# A minibinder for archaeal Rpo11

The binder covers a largely helical surface of Rpo11, a subunit of the archaeal DNA-directed RNA polymerase. Hydrophobic side chains line this surface, with charged and polar groups along its borders. The binder has 92 residues and three helices. All structures and outcomes here come from computer modelling, and none has been confirmed by measurement.

Target sequence: MELKVVSKDKNSIEIEMDKDETFINPLKEKLLLDNNVDIAICKTEHPLLDRPRIFVRVKKGKPADVLTKAVKDFENDIKSFNTSFEKAEK

Starting design: SSSSAFDRFLDRNEEELYRPFRRVVRSDRSPEEKRRLIRVLTRTFILFFRSYGVPNEGIIRLLRRMRRKVREDGGGEDLIEVIEEFERELRR

In silico complex, binder last:
């Protein structure tokens, strides 16, 4: 299932992900490395019943942009991994 | 299957993910060298995605896509079996 915006403010956004969403951890890792991210919190109120939520607050600009950047940054890590493997296989 | 955000991510990135597999599959290497490289590549992909906290079920979905691409690309059953062995190990 797709990402669902739960709330949005000038500098923050909260999204809800599917209960068993595999992508939450890669996304969280990239958000925590982003210098524009003031706060990134992943929480699940009732782990057995509720879907996980990611709350992100940014220092400047649009909070949704850091989510988009986080996905792109993970894609770039895959590209770098592939390039490194191809070089080593020679 | 292809309804989750991760499945959509895999769909969008399938060709990039497959690229190193394709180079091995289409190379002039011996069958044994191809099996060795597919084994190394698959294990390394598992470790990479694990380092980002992707659970085994997500990695299995990735490997199933790679196995399908190997078959479509004309890869031998021996290469497919290497990938399948990792899928079985991840399910344990």
């Amino acid at each position: 299932m797709e990402l669902k915006v739960v709330s949005k403010d000038k500098n923050s956004i909260e999204i809800e992900m599917d209960k068993d969403e595999t992508f939450i951890n890669p996304l969280k890792e990239k958000l925590l490395l982003d210098n524009n991210v003031d706060i990134a919190i992943c929480k699940t109120e009732h782990p057995l019943l509720d879907r996980p939520r990611i709350f992100v607050r940014v220092k400047k600009g649009k909070p949704a942009d850091v989510l988009t950047k986080a996905v792109k940054d993970f894609e770039n890590d895959i590209k770098s991994f592939n390039t490194s493997f191809e070089k080593a296989e020679k | 299957s292809s309804s989750s955000a991760f499945d959509r991510f895999l769909d969008r990135n399938e060709e990039e993910l497959y690229r190193p597999f394709r180079r091995v599959v289409r190379s002039d290497r011996s069958p044994e060298e191809k099996r060795r490289l597919i084994r190394v590549l698959t294990r390394t992909f598992i470790l990479f995605f694990r380092s980002y906290g992707v659970p085994n079920e997500g990695i299995i979905r990735l490997l199933r896509r790679m196995r399908r691409k190997v078959r479509e690309d004309g890869g031998g059953e021996d290469l497919i079996e290497v990938i399948e062995e990792f899928e079985r190990e991840l399910r344990r």

Each trial makes replacements in the parent sequence, the best design up to that point, and is compared with it.

## The helices facing the target

Trial 1. Binder E16 lies against target K79 and hydrogen-bonds to target N82. What does the shorter acid of E16D do?

Prediction: The design ranks worse, and the model cannot place it with confidence. Aspartate may lack the necessary reach.

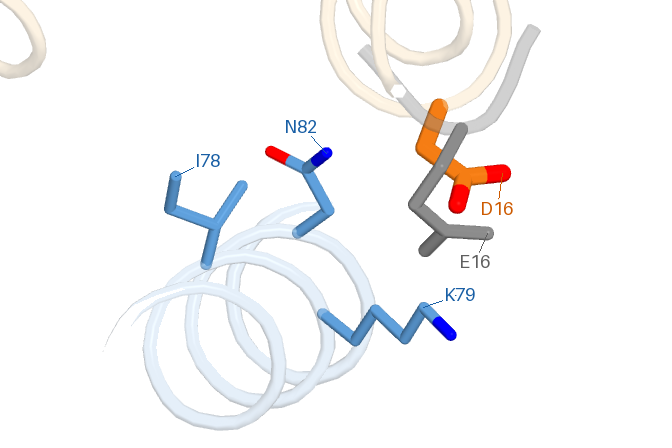
E16D beside target I78, K79 and N82, with the old side chain gray, the new one orange and target residues blue. Here and below, any dashes link polar atoms that lie close in one sampled model; a bond that most other predictions lack is treated as absent in the text.

Trial 2. Binder P20 rests on target N82 and F85, while binder Y52 contacts target P26, E29, K30 and F74 and hydrogen-bonds to D77. How does P20R/Y52V fare?

Prediction: Predicted binding is far weaker, with no reliable pose. Valine offers neither tyrosine's ring nor its hydroxyl, but either replacement could be responsible.

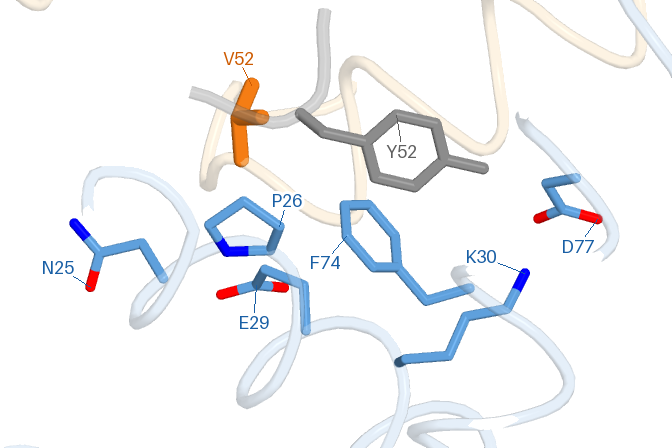
Y52V near target P26, E29, K30, F74 and D77.

## The third helix

Trial 3. Binder L62, in helix 3, makes no lasting contact with the target. What follows from L62I?

Prediction: It ranks far better and becomes the parent sequence. Isoleucine makes no lasting contact either, but binder S4 and A5 gain hydrogen bonds to target D20 and D18, while backbone bonds to target E21 disappear. An indirect effect on helix packing is possible, though the contacts do not explain the gain.

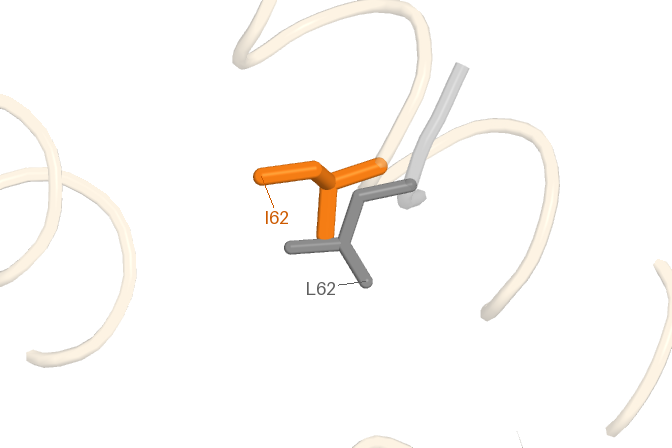
L62I, with no target residue near enough to draw.

## The hydrophobic strip and its rim

Trial 4. Binder F9, in helix 1, sits against target F23, V71, F74, E75 and I78. How does F9M compare?

Prediction: It is inferior by the score. Methionine keeps these neighbours except V71, and its flexible chain probably fills this aromatic patch less well than a ring.

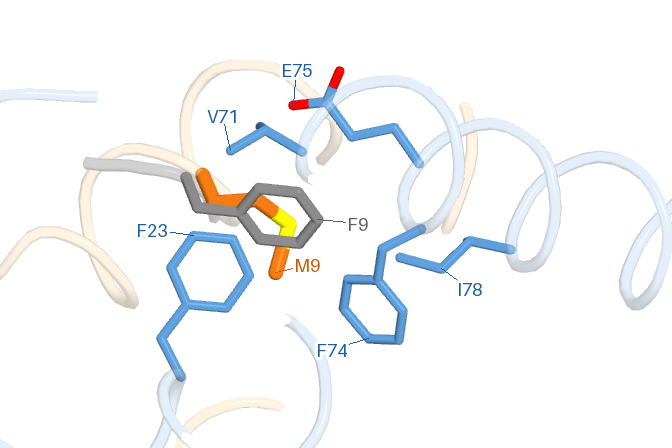
F9M among target F23, V71, F74, E75 and I78.

Trial 5. Binder R8 forms a salt bridge with target E2, and binder E16 meets target K79 and N82. What happens with R8H/E16S?

Prediction: The pair ranks worse. Histidine trades the salt bridge for a hydrogen bond, and serine keeps only the backbone bond to target N82. Either loss could matter.

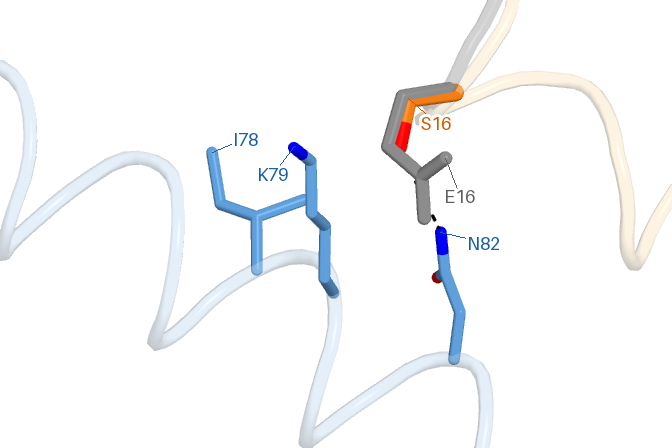
E16S near target I78, K79 and N82.

Trial 6. Binder F48, in helix 2, covers target D77, I78 and F81. What is the effect of a larger ring, F48W?

Prediction: Modelled binding is weaker. Tryptophan also reaches target F74, but binder F49 leaves target I78 and binder L37 leaves target E89. The extra bulk may disturb neighbouring packing.

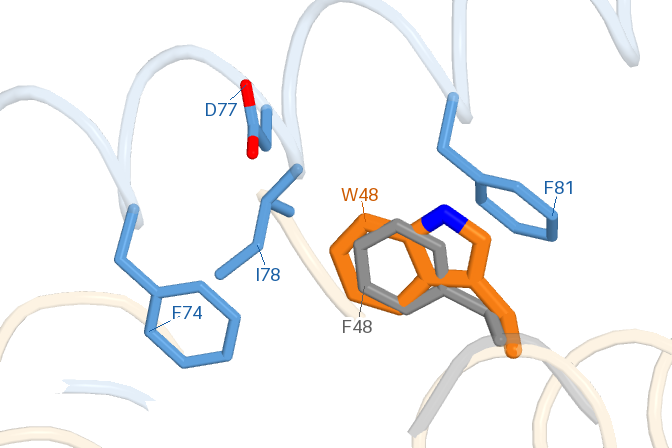
F48W against target F74, D77, I78 and F81.

Trial 7. Binder R19, in helix 1, forms a salt bridge with target E86. What does R19G change?

Prediction: This design ranks worse. Glycine has no stable contact with the target, and the cost probably reflects the missing charge pair, glycine's poor helix propensity, or both.

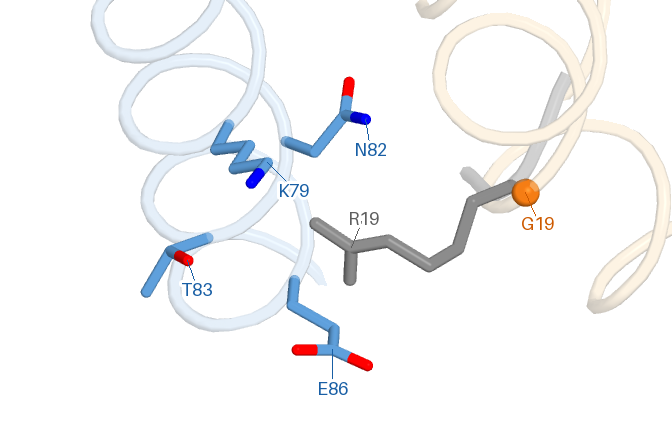
R19G near target K79, N82, T83 and E86.

Trial 8. Binder L41, in helix 2, leans on target F85. Where does L41W rank?

Prediction: It ranks far worse. Tryptophan touches both target F81 and F85, but binder F45 loses its contact with F81, suggesting that the large ring crowds the site.

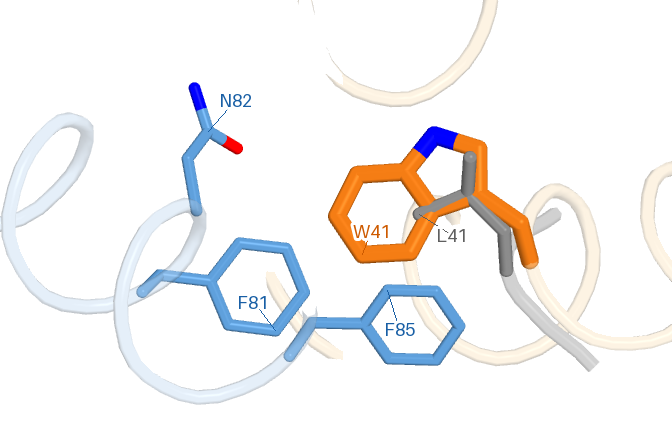
L41W beside target F81, N82 and F85.

Trial 9. Binder E16 lies beside target K79 and bonds to target N82. What comes of reversing its charge with E16R?

Prediction: Computed binding is far weaker. Arginine contacts target I78 and K79 but keeps only the backbone bond to N82. Repulsion from K79 probably adds to the cost.

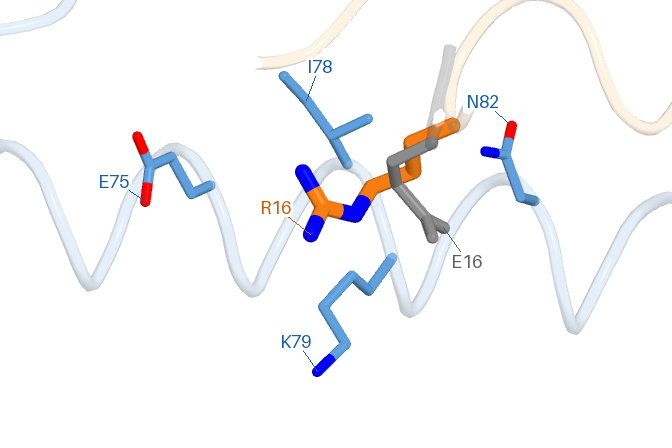
E16R near target E75, I78, K79 and N82.

Trial 10. What if the binder's contact with target F85 at position 41 is left to glycine, in L41G?

Prediction: The result is far inferior by the score. Glycine scarcely reaches target F85 and may loosen the helix. Together with L41W, this suggests a site suited to a medium-sized hydrophobic side chain.

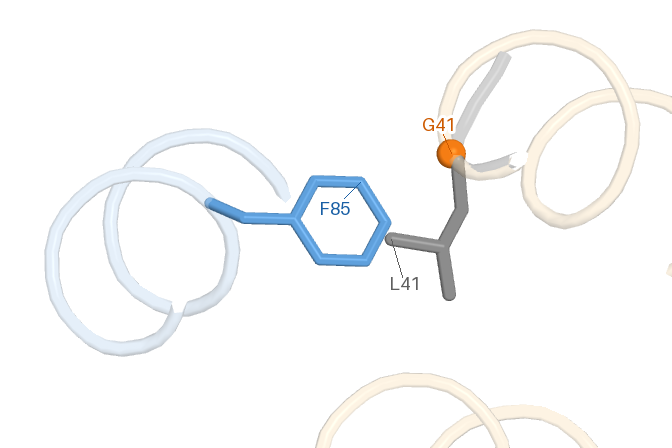
L41G opposite target F85.

Trial 11. How does E16V, which puts a branched hydrophobic residue where binder E16 meets target K79 and N82, perform?

Prediction: It ranks far worse. Valine keeps the K79 contact and the backbone bond to N82, but cannot hydrogen-bond through its side chain. Since valine is uncharged, repulsion cannot be the whole story here; reach and polarity probably matter too.

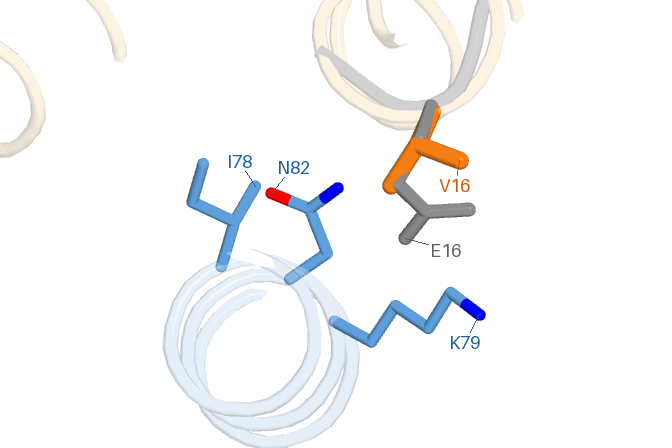
E16V beside target I78, K79 and N82.

## The first helix and its neighbours

Trial 12. Binder N13 hydrogen-bonds to target E75, and binder L37 touches target E89. What does N13D/L37A do?

Prediction: Predicted binding is weaker. The pose shifts, aspartate sits against target I78 and the like-charged E75, and alanine only grazes target F85 and E89. Repulsion and lost packing are both plausible causes.

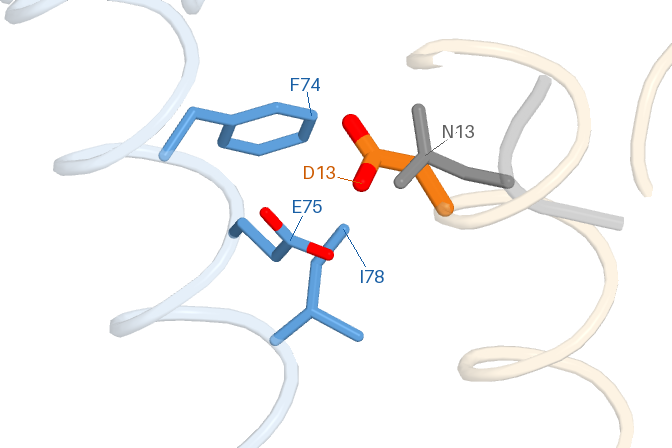
N13D near target F74, E75 and I78, with the old binder laid onto the new pose.

Trial 13. Binder F6 rests on target T22 and F23, and binder E16 on target K79, with bonds to N82. How does F6L/E16D compare?

Prediction: The combination ranks far worse. Leucine loses target T22, and aspartate loses the side-chain bond to target N82. E16D alone ranks worse in an earlier parent sequence, so the share due to F6L is uncertain.

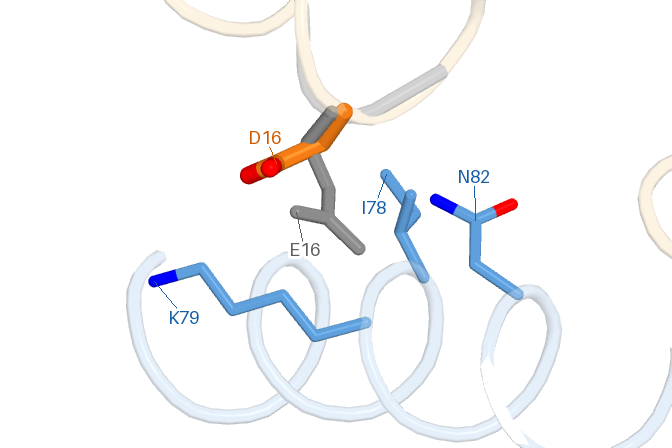
E16D near target I78, K79 and N82.

Trial 14. What happens when N13L replaces the binder asparagine that hydrogen-bonds to target E75?

Prediction: The design is superior by the score, and N13L is carried forward. Leucine settles among target F23, V71, F74, E75 and I78. The pose shifts, bringing binder F6 onto target L3 and L67. Those F6 contacts also appear with N13D/L37A, so leucine's burial in the hydrophobic patch is the likelier source of the gain.

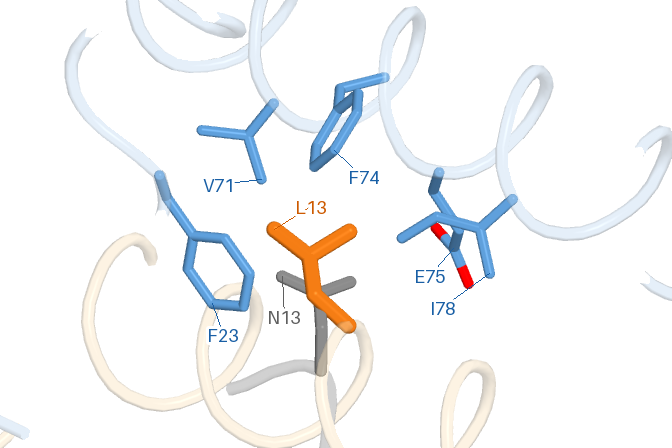
N13L among target F23, V71, F74, E75 and I78, with the old binder laid onto the new pose.

Trial 15. Binder S3, in the N-terminal loop, has no persistent target contact. What does S3L bring?

Prediction: The ranking is about the same, and the parent sequence stays. Leucine reaches target I13 and A64, but contacts from a probably mobile terminus may count for little.

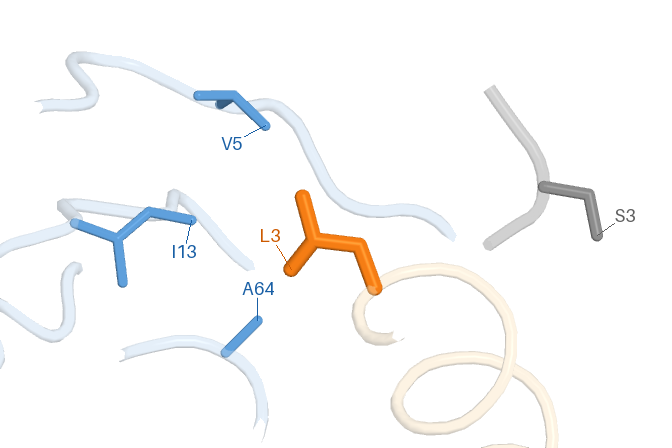
S3L near target V5, I13 and A64, with the old binder laid onto the new pose.

Trial 16. Binder L10 contacts target M1, L3 and V71, and binder R61, in helix 3, hydrogen-bonds to the backbone of target K19. How does L10E/R61N fare?

Prediction: Predicted binding is stronger, and both replacements join the parent sequence. Glutamate lies against target M17 and F23 and bonds to the backbone of target D18 and K19, despite D18's like charge. Asparagine touches target D20 and bonds to E21, while binder D11 gains a salt bridge to target K19. This polar network probably suits the target's loop, but neither replacement can be credited separately.

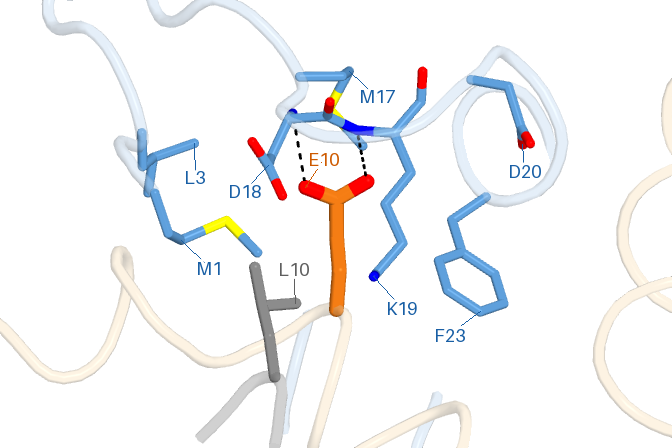
L10E near target M17, D18, K19, D20 and F23.

Trial 17. Binder E14 touches target F23 and forms a salt bridge with K19. Binder E16 now sits by target E75, I78 and K79, with a backbone bond to N82. What is the effect of E14F/E16K?

Prediction: It ranks far worse. Phenylalanine hardly touches target F23, lysine moves against target E75, and binder E10, D11 and position 14 all lose their bonds to target K19. Disruption of that network is a likely contributor, though the lysine may also cost something.

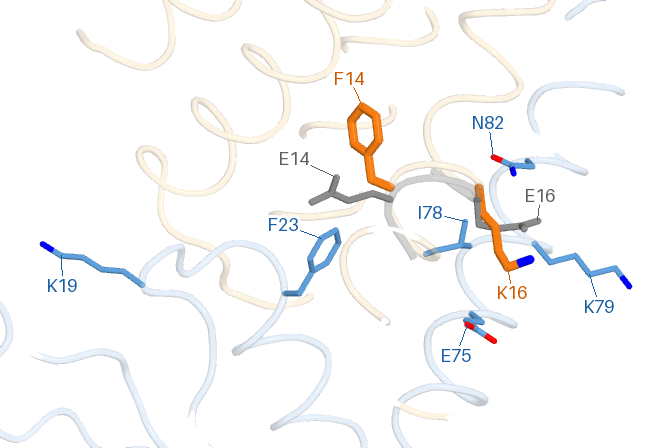
E14F and E16K near target K19, F23, E75, I78, K79 and N82.

Trial 18. Binder E16 contacts target I78 and K79, close to the like-charged E75. What does removing its charge with E16Q do?

Prediction: Modelled binding is essentially unchanged, so the parent sequence is kept. Glutamine retains only the backbone bond to target N82. In this pose, a polar side chain of glutamate's length seems sufficient without the charge.

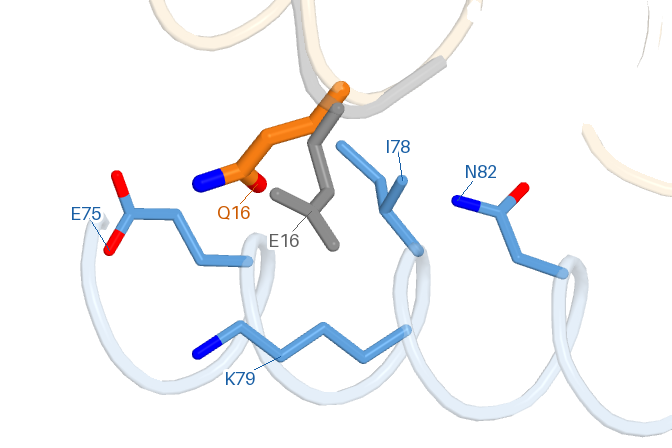
E16Q near target E75, I78, K79 and N82.

## The whole interface

The best design carries L10E/N13L/R61N/L62I. It ranks far better than the starting design, and its interface is predicted with confidence.

Final design: SSSSAFDRFEDRLEEELYRPFRRVVRSDRSPEEKRRLIRVLTRTFILFFRSYGVPNEGIINILRRMRRKVREDGGGEDLIEVIEEFERELRR

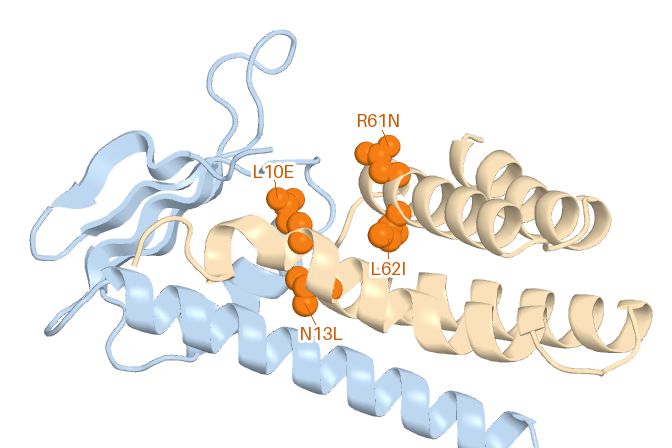
The final complex, with the target pale blue, the binder pale orange and side chains that differ from the start as orange spheres.

The predictions favor hydrophobic side chains of well-matched size along target F23, F74, I78, F81 and F85: binder L13, F48 and L41, with F9 nearby at target M17, L27 and V71. Binder Y52 adds a ring against target P26 and a hydrogen bond to D77, although it is never replaced alone. Isoleucine is preferred to leucine at binder position 62, for unclear reasons.

At the rim, the predictions favor polar partners for the target loop from D18 to E21, supplied by binder E10, D11, E14 and N61. They also favor glutamate or glutamine at binder position 16 and arginine over glycine at 19.

They argue against tryptophan at binder positions 41 and 48, glycine at 41, methionine at 9, and short or positively charged side chains at 16.